The target is a protein annotated as the Flp pilus assembly ATPase CpaF, from an unclassified Microbacterium, and may represent just one domain of it.

Target sequence: MMMSVDVPDPDVDAGQVIVSLTVFSADPIDQLASFGTERAAGESEHRYSLGTITFDQPDWNARIDQLESALDTLLDFLDPLPEAVLHAEGTVVRIFMTLPRGAETISARLVRRLANLNVTLWIDT

The starting binder is a 120-residue nanobody: DVQLVESGGGLVQPGGSLRLSCAASGDVNGIDAMGWYRQAPGKQRELVATISNVFITNYADSVKGRFTISRDNAKNTVYLQMNSLRPEDTAVYYCNALRIGASNEVYHYWGQGTLVTVSS

Predicted starting complex, target first:
């Protein structure tokens, strides 16, 4: 009698986090030229990918710290940008992240930093 | 689409070293991160190391200080230098590329894997 061992689907990870910082703008942003721009035919906006961090941390306490560290690392790319660039009409500064199911903590300090940098969060669980 | 080809796996004694390579080809513009995952028999696939399009690296706790990921953009190739190898590092190692679309579509591309066996 042969028994098969079920291998979990590799796309289902219990502690995997993806965090990605992207800036979208109606007009080119010279300060971000080195991050590349994607424009498909017929699209009117520019897209700058400022970085993506992936990690796998099943432990809640360690994941809280690791997520905040990852967010701070990406947000550091925004610090040199003029405030007028971050708040320009037609500009969206977005953090996309995937989080494991369940509760996550984002500190008041980090929430304040995100707000000061005009960051929109898109969270997928 | 993106095609990934791994190489460099093999048999090595505990304490030894190996260097894995992953060459990316095809539609390689817009890759947001590349990395290595591994899967031992009967276990879940686990993330080993990643390197972003801006060269930010991340490592699983179990490999920190022993493994180093690097990227050569001219060759569209990522490397995993594995030092101080242990029997528990035995696994099939898979190269991964990650693309995040404009509408936050998450695309993963996988190589076929390369076997690393650490045994005396």

The site centers on the target's strand running through S49, T52 and T54. It also takes in helix residues F35, T73 and F77, and further strands carrying I18, F96, T98, W122 and D124. Numbering is sequential along each chain and follows no antibody scheme.

All structures and binding effects here are computed, and none has been measured. Each step tests mutations on the baseline, the best design so far.

## Step 1: N53H and I56L

What happens when the binder's CDR2 takes N53H and I56L together? The pair ranks better and enters the baseline. N53 makes two hydrogen bonds to target S49; histidine keeps the one to the backbone and trades the other for packing. L56, like isoleucine, rests against target I53 and F77, but loses T73, while binder V54 leaves target G51. These contacts do not clearly explain the gain, and neither mutation can be credited alone.

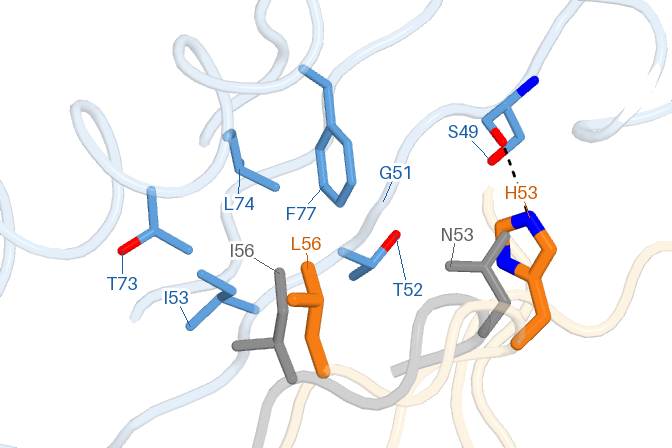
N53H and I56L near target S49, I53, T73 and F77, with old side chains gray, new ones orange and target residues blue. Throughout, dashed lines are the polar contacts of just the one model drawn; the text follows the consensus of the predictions, so the two can differ.

## Step 2: D32Y

How does D32Y, in the binder's CDR1, fare? Computed binding goes down sharply. The aspartate hydrogen-bonds to target S49, whereas the tyrosine variant has no reliable modelled placement. A large ring may fit poorly where a short polar group serves.

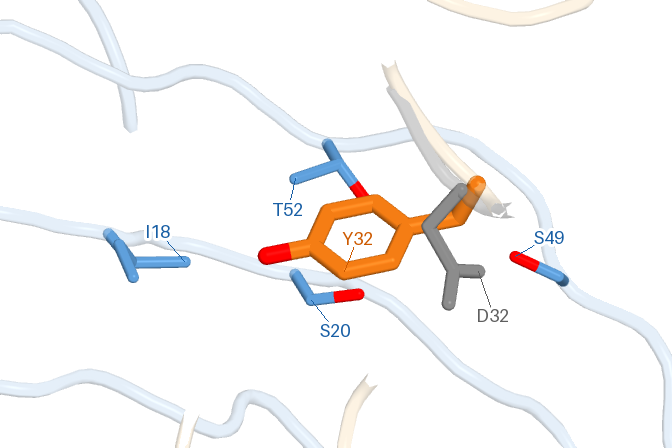
D32Y overlaid on the baseline's pose, beside target I18, S20, S49 and T52.

## Step 3: D32H

And what of D32H, with its smaller ring? It ranks far worse than the baseline, and the complex is too uncertain to interpret. Histidine can form hydrogen bonds, but perhaps not with the geometry that aspartate offers target S49.

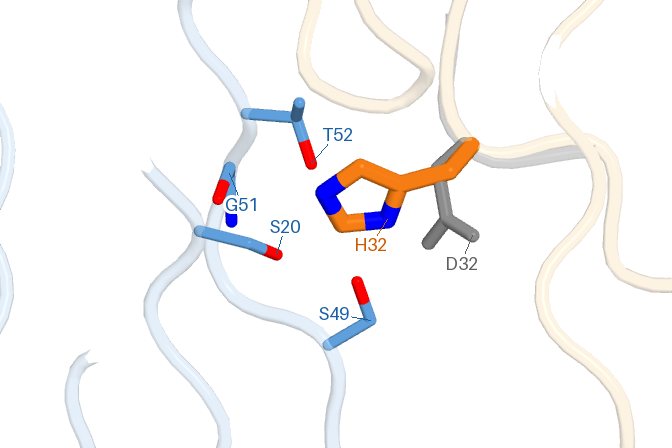
D32H overlaid on the baseline's pose, beside target S20, S49, G51 and T52.

## Step 4: A33E

What does A33E do at the next CDR1 position? It is expected to enhance affinity and is carried forward. Alanine only grazes target T52. Glutamate lies against target T52 and T54 and hydrogen-bonds to both the side chain and backbone of T54, so its reach probably lets it use polar groups that a methyl cannot.

Nearby, binder N58 gains a hydrogen bond to that same backbone, and binder L47 gains a backbone hydrogen bond to target D56. Binder T50 stops packing against target T54.

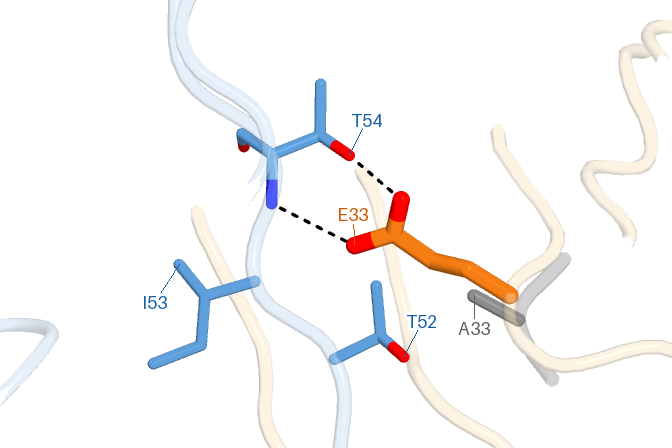
A33E beside target T52, I53 and T54.

## Step 5: D32L

What follows from D32L in the binder? The predicted effect is strongly negative, with no dependable binding arrangement. Leucine branches like aspartate, but its side chain cannot hydrogen-bond to target S49, which suggests that a similar shape is not enough.

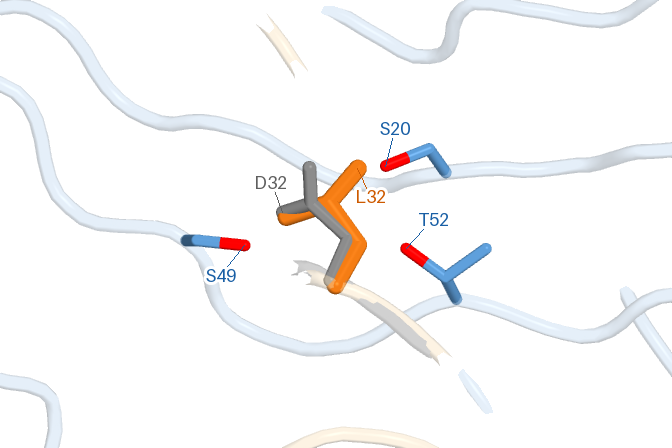
D32L overlaid on the baseline's pose, beside target S20, S49 and T52.

## Step 6: E33K

How does reversing a binder charge with E33K turn out? It is expected to hurt badly, and no convincing complex emerges. Glutamate accepts hydrogen bonds from target T54. Lysine's tip can only donate them, so it is probably a poor substitute despite its long reach.

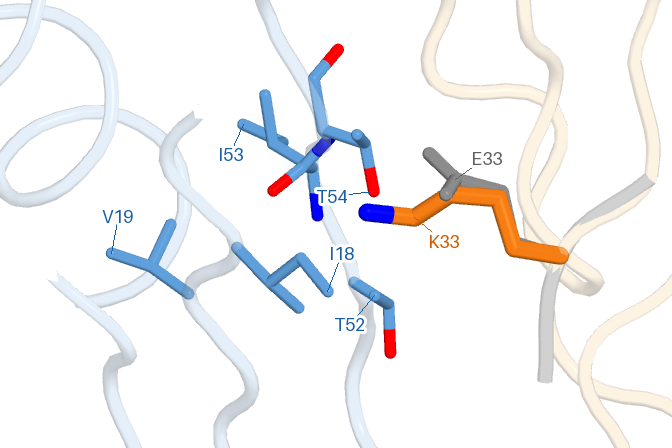
E33K overlaid on the baseline's pose, beside target I18, T52, I53 and T54.

## Step 7: E33D

What if the binder keeps the charge on a shorter side chain, through E33D? Computed binding goes down. Aspartate retains the packing on target T52 and one hydrogen bond to T54, but loses the backbone bond and the packing at T54. Binder L47 also loses its hydrogen bond to target D56. Glutamate's extra methylene appears to matter.

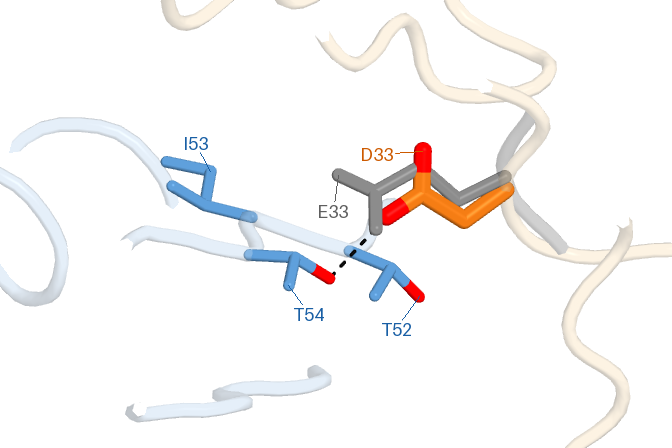
E33D beside target T52, I53 and T54.

## Step 8: S52P

Where does S52P, in the binder's CDR2, lead? It ranks worse. Proline presses against target T52, which serine only brushes, but the binder shifts. Its E33 and H53 lose their bonds to the backbone of target T54 and S49, and its V54 leaves target L50.

Binder N29 now reaches target E38, and binder D32 forms a salt bridge with target R47, apparently without making up the loss. Proline's rigid ring may disturb the loop's alignment with the strand.

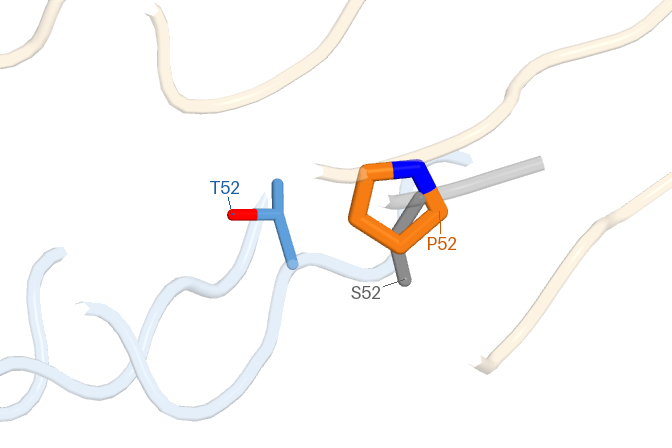
S52P beside target T52.

## Step 9: E33N

How does a neutral amide do in the binder, with E33N? The mutation is expected to reduce affinity. Like aspartate, asparagine keeps target T52 and one hydrogen bond to T54, while giving up the backbone bond and packing at T54. Binder L47 loses target D56, although binder W110 picks up target V12. Both shorter residues lose the same contacts, which points to length as a key factor.

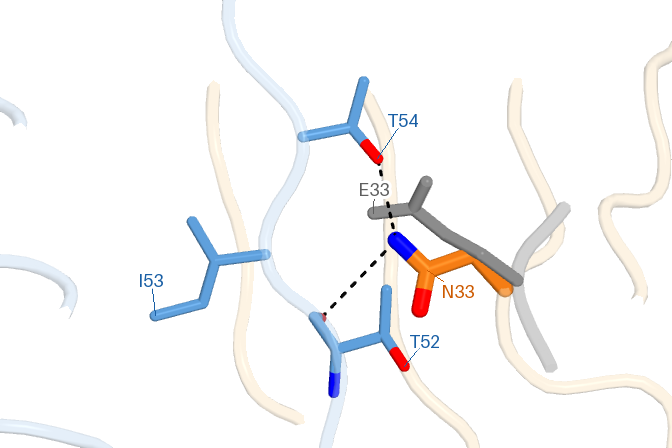
E33N beside target T52, I53 and T54.

## Step 10: L98F

What comes of L98F in the binder's CDR3? The predicted effect is negative. Leucine touches target I18, and phenylalanine adds target T52 and F96, with further gains elsewhere, including a salt bridge from binder D32 to target R47.

However, binder N104 leaves target F96, binder L47 loses its hydrogen bond to target D56, and binder L56 loses target T73, which it touches in this baseline. The ring may win its contacts at the expense of the surrounding fit.

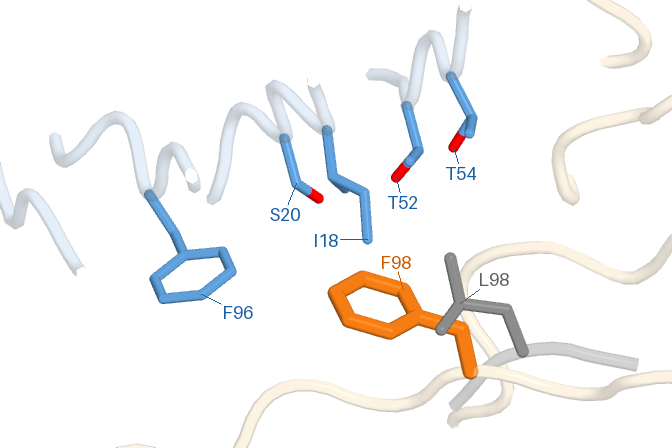
L98F beside target I18, T52, T54 and F96.

## Step 11: D32N

What is the effect of removing a binder charge with D32N? Computed binding is essentially unchanged, so the baseline keeps aspartate. Asparagine preserves the hydrogen bond to target S49 and adds packing and a hydrogen bond at target T52. Given the results for tyrosine, histidine and leucine, this position seems to need a compact polar group, with the charge optional.

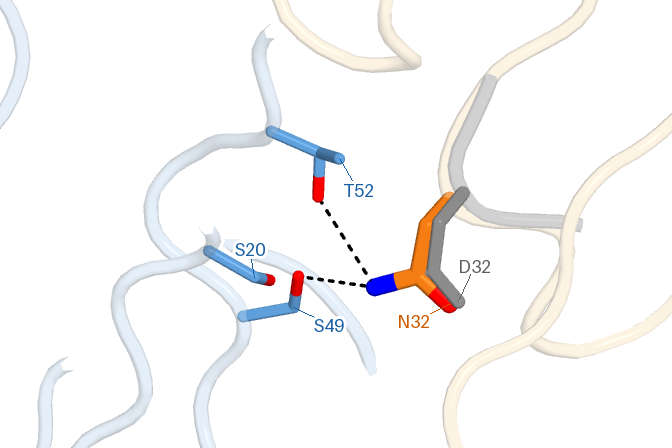
D32N beside target S20, S49 and T52.

## Step 12: S52F

How does the binder's CDR2 respond to S52F? This variant ranks far worse. Where serine only skims target T52, phenylalanine spreads across target S49, L50, G51 and T52, and binder F55 gains target F77. Yet binder H53 loses its bond to the S49 backbone, and binder L47 loses target D56. As with proline, more packing here seems to come at the cost of hydrogen bonds along the strand.

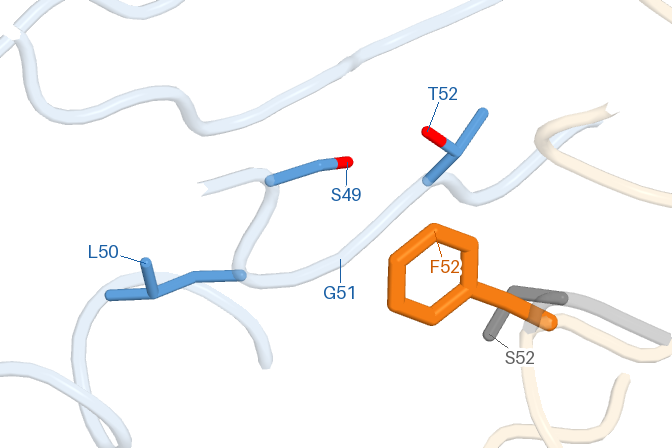
S52F beside target S49, L50, G51 and T52.

## Step 13: D32A and L56G

What happens when D32A and L56G trim two binder side chains? Together they are expected to reduce affinity greatly, and the binder's placement becomes uncertain. Alanine lacks the group that bonds to target S49, and glycine has no side chain to cover target I53, T73 and F77. Either loss, or both, could be responsible.

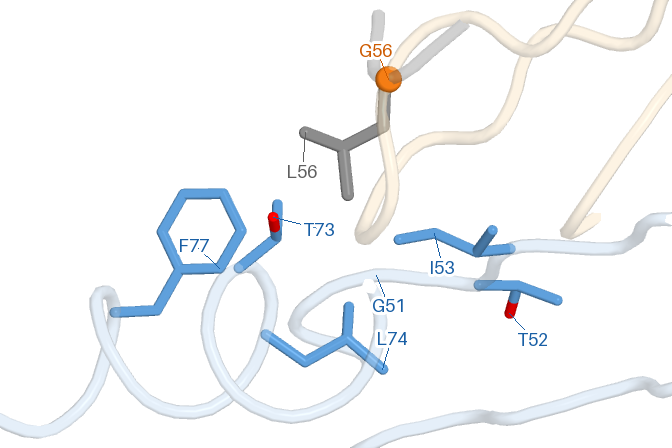
L56G overlaid on the baseline's pose, beside target I53, T73, L74 and F77.

## Step 14: V106K

What does V106K do in the binder's CDR3? It is expected to help and joins the baseline. Valine packs against target F96. Lysine instead lies against target T98, hydrogen-bonds to it and forms a salt bridge with target D124. A long, positive side chain suits that hydroxyl and carboxylate, which plausibly outweighs the lost contacts of binder Q44 with target D11 and of binder L47's backbone with target D56.

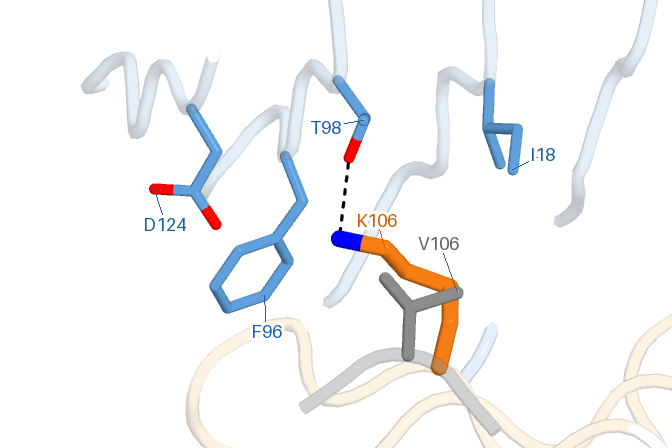
V106K beside target I18, F96, T98 and D124.

## Step 15: E33S and L56T

How do E33S and L56T, two small hydroxyl side chains, fare in the binder? Computed binding falls steeply, and no trustworthy arrangement is found. Serine probably cannot match glutamate's reach to target T54, and threonine offers less nonpolar surface than leucine to target I53, T73 and F77. Their separate effects remain unknown.

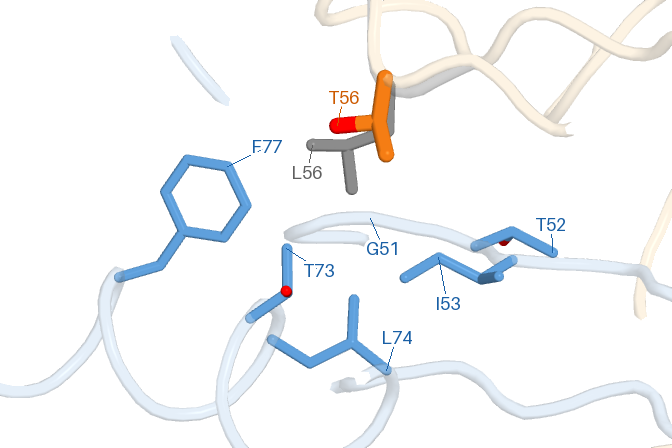
L56T overlaid on the baseline's pose, beside target I53, T73, L74 and F77.

## What the target wants

The best design carries A33E, N53H, I56L and V106K. It ranks far better than the start and has a confidently predicted interface.

Final sequence: DVQLVESGGGLVQPGGSLRLSCAASGDVNGIDEMGWYRQAPGKQRELVATISHVFLTNYADSVKGRFTISRDNAKNTVYLQMNSLRPEDTAVYYCNALRIGASNEKYHYWGQGTLVTVSS

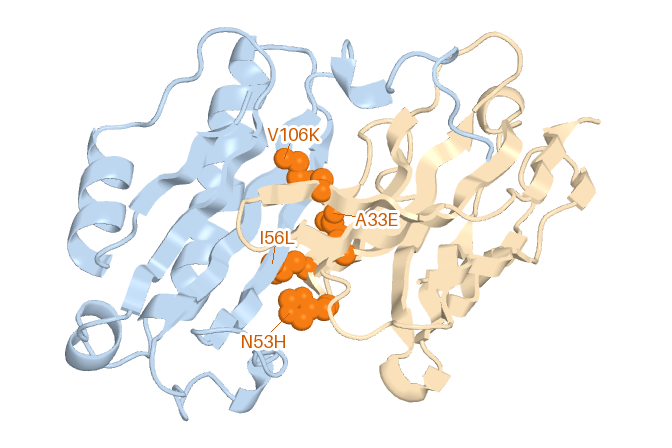
The whole final complex, with the target pale blue, the binder pale orange and side chains that differ from the start as orange spheres.

Along the target's central strand, the predictions favor well-placed hydrogen bonds: a compact aspartate or asparagine at binder position 32 for target S49, and glutamate at binder position 33 for target T54. Binder S52 is best left small, and binder H53 holds the target's S49 backbone.

Toward the helices, the favored design sets nonpolar binder V54 and L56 against target F77 and its neighbors, although neither is tested alone. In CDR3, the predictions prefer leucine to phenylalanine at position 98, against target I18, and favor lysine at position 106 for target T98 and D124.

In the binder, they argue against rings or leucine at 32, shorter or positive side chains at 33, and proline or phenylalanine at 52. Extra packing is not expected to help this interface when it displaces the hydrogen bonds along the strand.